Editing an antibody against a fungal lectin domain

The starting design is an antibody Fv, modelled with its light chain resting against loops and strands of the target, a ricin B lectin domain-containing protein from Amanita thiersii Skay4041. Every structure and outcome here is a computer prediction, not a measurement.

The target: MSESLQSGHYFIYHGNDLVGRDRREDRSLLPKHIFNKTDDKEPQWTIEALHDGRYKLYARGSPTGVEKGHVVAFLINQARAEEWHITPIRGLKGEYEISSGSKAFWEVSEPGKHSMIKAVPSTGRPEKETIPNPRFIFKIVAVPVGHEE

The starting design: VH: EVQLQESGPSLVKPSQTLSLTCSVTGDSVSSDWWSWIRKFPGNKLEYMGYIDDDGSTYYHPSLKSRISITRDTSKNQYYLQLNSVTTEDTATYYCASGSEEVWGAGTTVTVSS VL: DIVLTQSPATLSVTPGDSVSLSCRASQSIKWSLHWYQQKSHESPRLLIKYTLLTVSGIPSRFSGSGSGTDFTLSINSVETEDFGMYFCQQVKTSNRTFGGGTKLEIK

Folding the sequences together gives this model.
């Protein structure tokens, strides 16, 4: 049985690496990249479940989407943000693919390293019954109740 | 926190049936799939089979004529039965969660006359 | 059936060394490979699932790589607690076949 995520606060991982915005960012209002193995020790995400089963994902209050083949947080022009699909991986509890329709899938291109999360077309992606390439698998873990920053 | 513990005899005679129990705590046996694995003398591991959340089973082809994996959801346990054992079935037997992230401590079974 | 061949059979190292353990599959399993550690008198411990996804609680010095038929478990700066047996396991088919293991021992 697949598990739908509720609206709330979460950590996102690839393996054991935290995914999110870096703490060290330039001070511009340009879109901010999302990184695997971010230098932020507690990169909390806000996930908002939508009525149609899709999600908005907010990094440090900014909604995320795609720019130039990368997943980014929009500090301004937030209408550019995506409504993401978060698809459970069959046989892997708490593990998901994150995508915008069939066009843009979150990908860790350099597993185990600090690297920007790409948004790539899913050409040749495994069907539902096969285990997808682990570069596209993310673990999403609820932040414990009562944790506030 | 899921925990698994094997129990059963440590000595079984050839041609008899080996029966082991895995007791599950911290999760329902009906909410996941569950495995039996054994380790032979000489450090060879063999995946024996599983029971799925709906009660269906998979068995390794080399064992399919002799093996049965069942469960009792009211006791939160699942079981291994291996018929017609020989000395080649001497091994340490493990139960494990389907993801194989949680293992029992193992129980050593010797098949000897 | 898919055969997994691990090499070397034994690897002798000094704590602080970095090592790589090899697992080769007889046919492509894409990325469906798990790595385990087993110390004396302990149950196997899953280190890495699906080639590169490190399991919760596993030290960052462990990493996995490869695809298809050739796979590697890497341990950066081996610690004394790392000595023991290492097994790979294919999980593409329901047989879920294990390799023969590599013994990591102190030099």

Binder residues carry H: or L: for the heavy or light chain, and unprefixed residues are the target's. Numbering runs sequentially along each chain, not by an antibody scheme.

CDR-L2 supplies most of the contact. L:Tyr50, L:Leu52 and L:Leu53 gather around Pro134, L:Val55 hydrogen-bonds to Asn16 through its backbone, and L:Ser56 bonds to Lys139. L:Trp31 in CDR-L1 lies along Pro132 to Pro134, and the framework's L:Lys49 forms a salt bridge with Glu95.

We begin with H:Ser31Asn and L:Tyr50Arg. What they do, basically, is cut predicted binding sharply. The CDR-H1 serine only grazes Lys93, while the tyrosine lies against Leu92, Ile131 and Pro134. No reliable pose emerges afterwards. A charge on that greasy patch is a plausible cause, though the edits can't be separated.

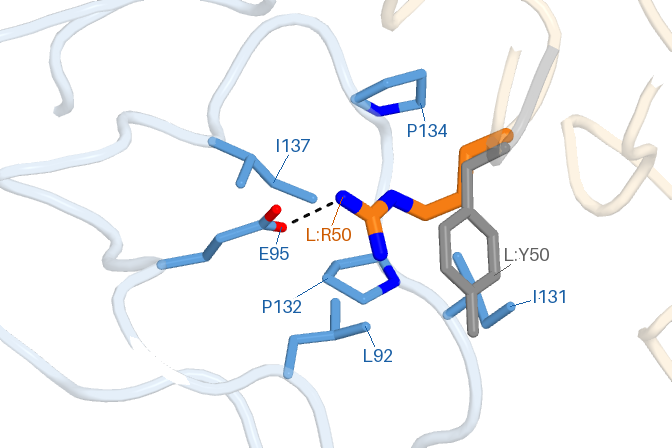
L:Tyr50Arg near Leu92, Ile131 and Pro134, with the old side chain gray, the new one orange and target residues blue. Each close-up shows one of several predicted models, with close polar atoms joined by dashes; a bond that most other predictions lack is treated as absent in the text.

Once H:Ser31Gly and L:Leu52Phe are made, the modelled interaction is weakened. The leucine fits against Pro111 and Pro134, where a rigid ring may be too bulky, and glycine may loosen CDR-H1. Without a trustworthy pose, both ideas are guesses.

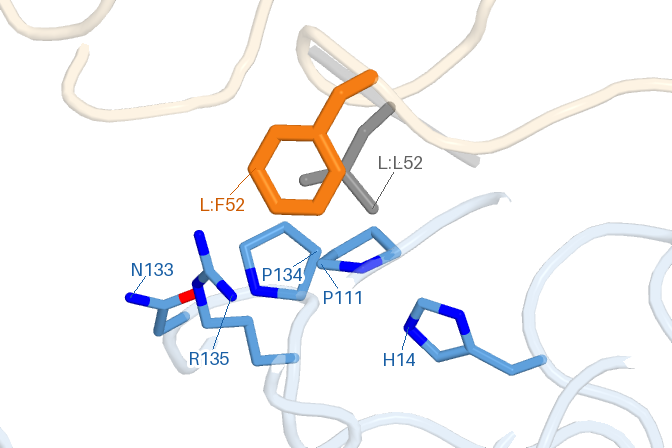
L:Leu52Phe beside Pro111 and Pro134.

The next trial pairs L:Tyr50Phe with L:Leu52Lys, which appears very detrimental to predicted binding. Both of these Pro134 neighbours change, one losing a hydroxyl and the other gaining a charge, and the binder finds no settled position. We keep the starting design.

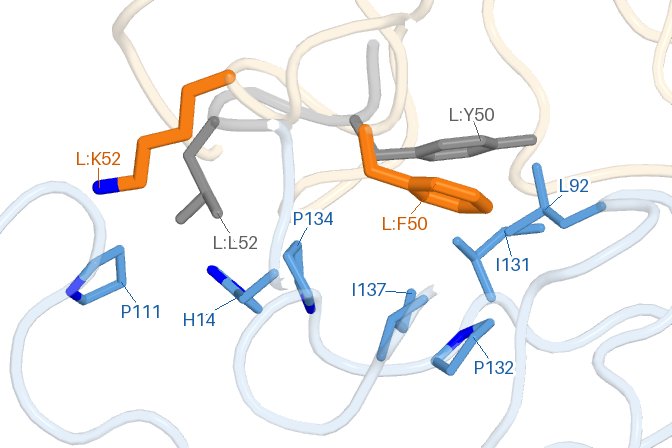
L:Tyr50Phe and L:Leu52Lys around Leu92, Pro111, Ile131 and Pro134.

Next come H:Tyr58Ala and L:Tyr50Ile, a predicted improvement on the starting design. H:58, in CDR-H2, has no lasting contact either way. The isoleucine keeps Leu92, Ile131 and Pro134, and its compact branched shape may suit them. L:Lys49 now nestles against Glu95 and L:Leu53 reaches Gly15, although L:Trp31 lets go of Pro132 and L:Ser56 of Lys139. Neither edit can take sole credit, and both go forward as the current lead.

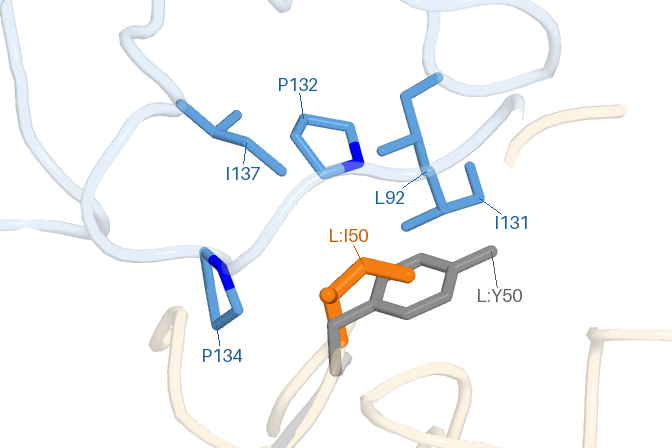
L:Tyr50Ile among Leu92, Ile131 and Pro134.

The binder with H:Asp27Trp and L:Leu52Arg should bind far less avidly than the current lead. In CDR-H1, it gives up the aspartate's salt bridge to Lys93, and it also puts a charge where leucine meets the two prolines. Either could explain why no dependable pose is found.

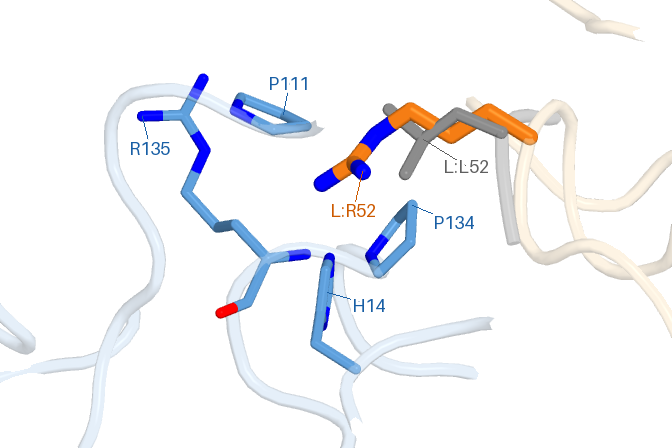
L:Leu52Arg near Pro111 and Pro134.

Against the current lead, L:Ile50Phe alone likely loses on binding, and heavily. The ring touches the same three residues, but L:Lys49 sits less snugly on Glu95 and L:Val55 loses its bond to Asn16. The ring may be shifting the whole loop, a cost that its own contacts would hide.

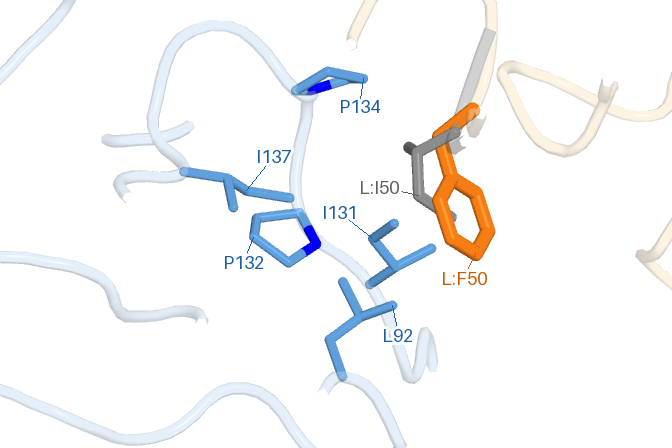
L:Ile50Phe against Leu92, Ile131 and Pro134.

What L:Lys30Tyr and L:Lys49Glu do is leave predicted binding about where it was. Both lysines give up salt bridges, to Glu129 and Glu95 respectively, and the new glutamate faces a like charge. However, the CDR-L1 tyrosine lies along Pro126, Glu127 and Thr130, hydrogen-bonding to Glu127, and L:Trp31 regains Pro132. Gains may be cancelling losses, and the current lead stays.

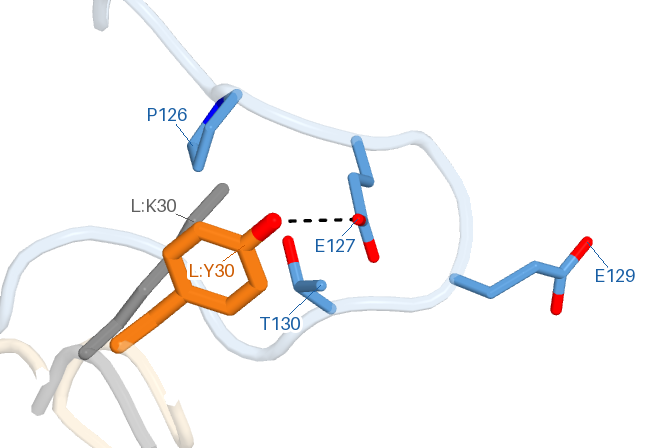
L:Lys30Tyr beside Pro126, Glu127, Glu129 and Thr130.

Once L:Ile50Met and L:Leu52Val are made, the computed interaction is badly undermined. Both side chains around Pro134 remain hydrophobic, yet no convincing pose survives. Methionine is more flexible than isoleucine and valine shorter than leucine, which suggests that this patch cares about shape too.

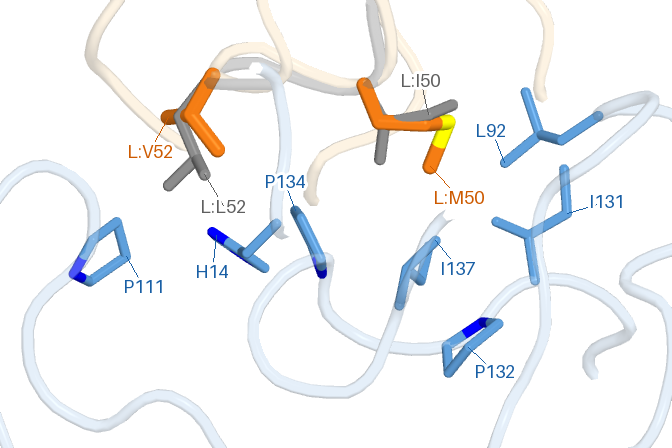
L:Ile50Met and L:Leu52Val around Leu92, Pro111, Ile131 and Pro134.

The combination of H:Trp33Tyr and L:Lys49Asn appears detrimental to predicted binding. The CDR-H1 tryptophan rests on Gly91, whereas tyrosine only brushes Arg90, and the asparagine leaves Glu95 for Leu92. H:Asp53 gains a salt bridge to Arg90 and L:Thr54 a bond to Lys139. That seems too little to repay the loss of Glu95, along with the links from H:Asp27 to Lys93, L:Leu53 to Gly15 and L:Val55 to Asn16.

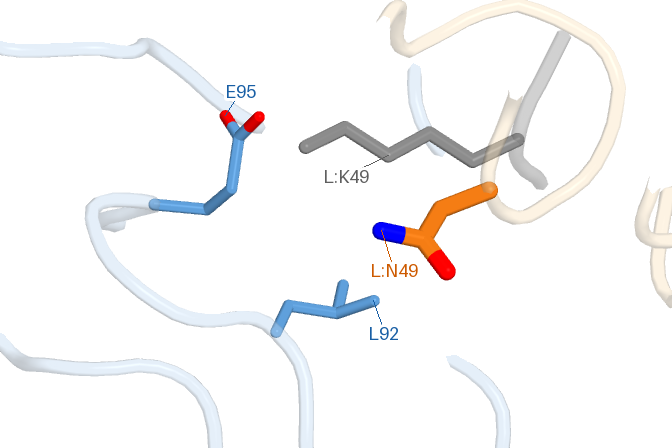
L:Lys49Asn near Leu92 and Glu95.

Then come L:Lys49His and L:Leu52Ala, a predicted regression from the current lead. Histidine stays against Glu95, with a hydrogen bond replacing the salt bridge. Alanine loses Pro111 and hardly reaches Pro134. L:Trp31 recovers Pro132, but apparently can't make up for these thinner contacts.

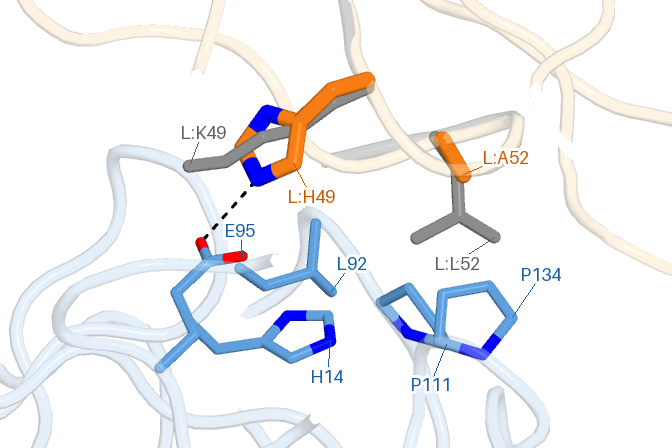
L:Lys49His and L:Leu52Ala with Glu95, Pro111 and Pro134.

The binder with H:Asp53Tyr and L:Leu52Gly should bind much less avidly than the current lead. The CDR-H2 aspartate only skims Met1, while glycine leaves no side chain to cover the prolines. That gap is the likelier culprit, but there is no firm pose to check.

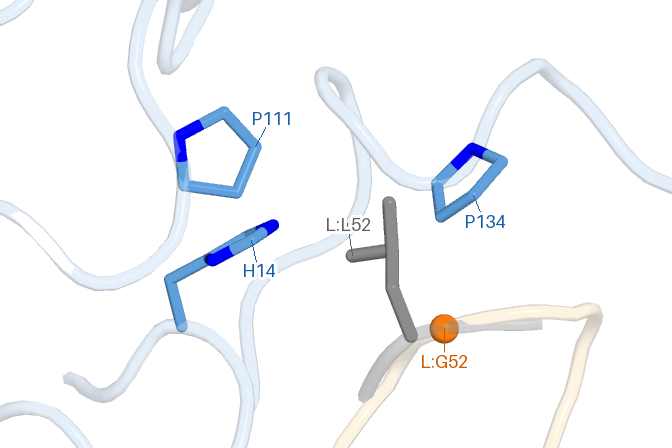
L:Leu52Gly beside Pro111 and Pro134.

Against the current lead, H:Gly98Asn likely wins on binding, by a wide margin. This CDR-H3 position makes no persistent target contact before or after, and the one addition is H:Trp33 reaching Arg90. Replacing glycine may steady the loop, but the contacts don't explain so large a gain. The edit joins the current lead.

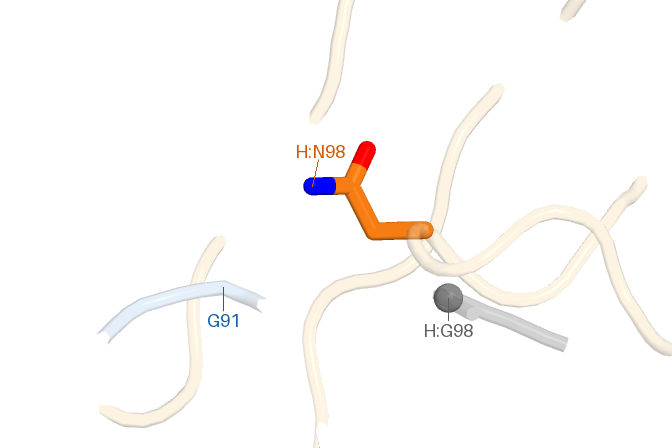
H:Gly98Asn near Gly91.

What H:Trp33Arg does, basically, is leave predicted binding as it was. The ring's contact with Arg90 and Gly91 gives way to a positive charge close to Arg90, which ought to hurt. Next door, though, H:Asp32 gains a salt bridge to Lys93, perhaps compensating. We keep the tryptophan.

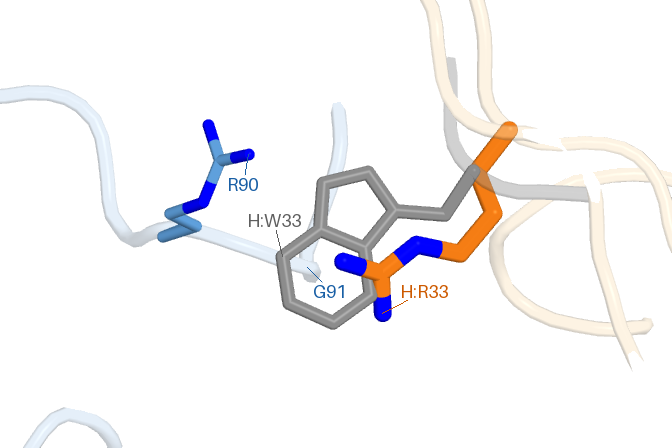
H:Trp33Arg beside Arg90 and Gly91.

Once H:Asp54Thr and H:Glu101Gly are made, the modelled interaction is strengthened. H:54, in CDR-H2, trades a glancing touch on Arg90 for one on Met1, and H:101, in CDR-H3, has no stable contact either way. The gains lie elsewhere: H:Asn98 and H:Ser99 hydrogen-bond to the backbones of Gly91 and Lys93, and the backbone of L:Ser56 bonds to Asn16. Perhaps the pair lets CDR-H3 settle closer. Both edits enter the current lead.

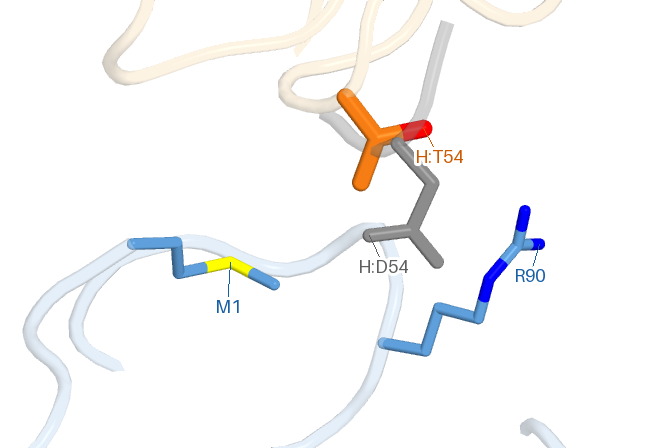
H:Asp54Thr near Met1 and Arg90.

Making H:Trp33Gln with L:Ile50Leu appears detrimental to predicted binding. Glutamine keeps no hold on Arg90 or Gly91, while leucine retains isoleucine's three partners. Both CDR-H3 hydrogen bonds disappear, as does the one from L:Val55 to Asn16, although L:Thr54 picks up Asn16. Either edit may have nudged the binder out of register.

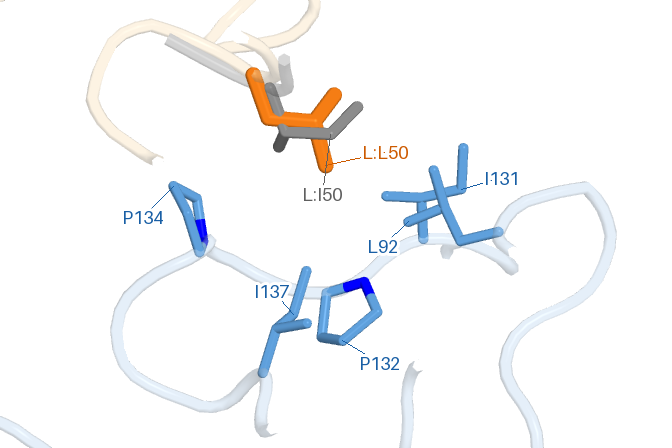
L:Ile50Leu among Leu92, Ile131 and Pro134.

Now take H:Ser99Gln, a predicted step back from the current lead. Glutamine preserves serine's contact and backbone bond with Lys93, and adds Gly91. But H:Trp33 and H:Asn98 both lose Gly91, and H:Asp52 loses a salt bridge to Arg90. The longer side chain seems to crowd out its neighbours.

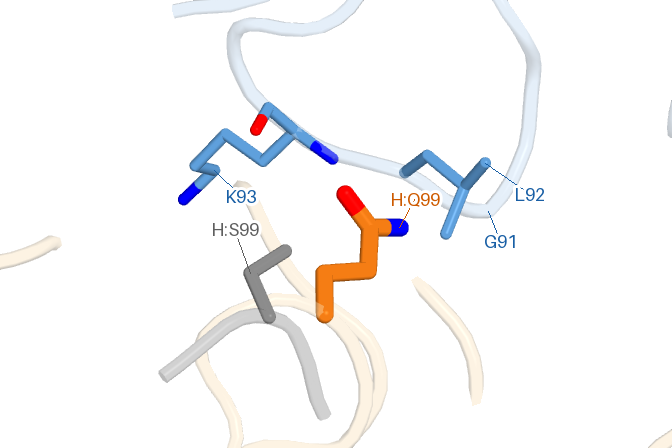
H:Ser99Gln alongside Gly91, Leu92 and Lys93.

The best design overall therefore carries L:Tyr50Ile, H:Asp54Thr, H:Tyr58Ala, H:Gly98Asn and H:Glu101Gly. It has a confidently modelled interface and is predicted to bind far better than the start.

Its sequence: VH: EVQLQESGPSLVKPSQTLSLTCSVTGDSVSSDWWSWIRKFPGNKLEYMGYIDDTGSTAYHPSLKSRISITRDTSKNQYYLQLNSVTTEDTATYYCASNSEGVWGAGTTVTVSS VL: DIVLTQSPATLSVTPGDSVSLSCRASQSIKWSLHWYQQKSHESPRLLIKITLLTVSGIPSRFSGSGSGTDFTLSINSVETEDFGMYFCQQVKTSNRTFGGGTKLEIK

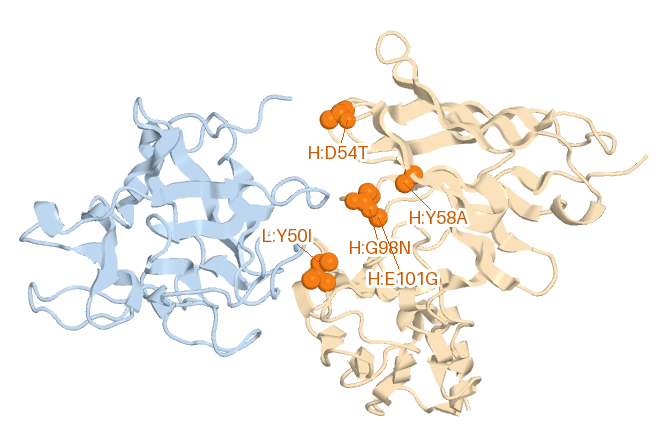
The whole final complex, with the target pale blue, the binder pale orange and side chains that differ from the start as orange spheres.

So what does this target want? Around Pro134, the predictions favor closely fitted aliphatic side chains: isoleucine at L:50 and leucine at L:52, flanked by the untested L:Leu53 and L:Trp31. Phenylalanine at L:50 is costly even alone. Every replacement of L:Leu52, whether larger, smaller or charged, comes in a losing design, though always with a second edit. The better designs also preserve CDR-L2's backbone bonding to Asn16.

Along Arg90 to Lys93, the predictions favor acidic partners at H:27 and H:52, with asparagine at H:98 and a small serine at H:99 bonding to the target's backbone. Tryptophan suits H:33, although arginine ties with it. Lysines at L:30 and L:49 complement Glu129 and Glu95, but a tie without them suggests they are negotiable. Above all, the predictions argue against disturbing the fit around Pro134, or adding bulk that gains one contact at its neighbours' expense.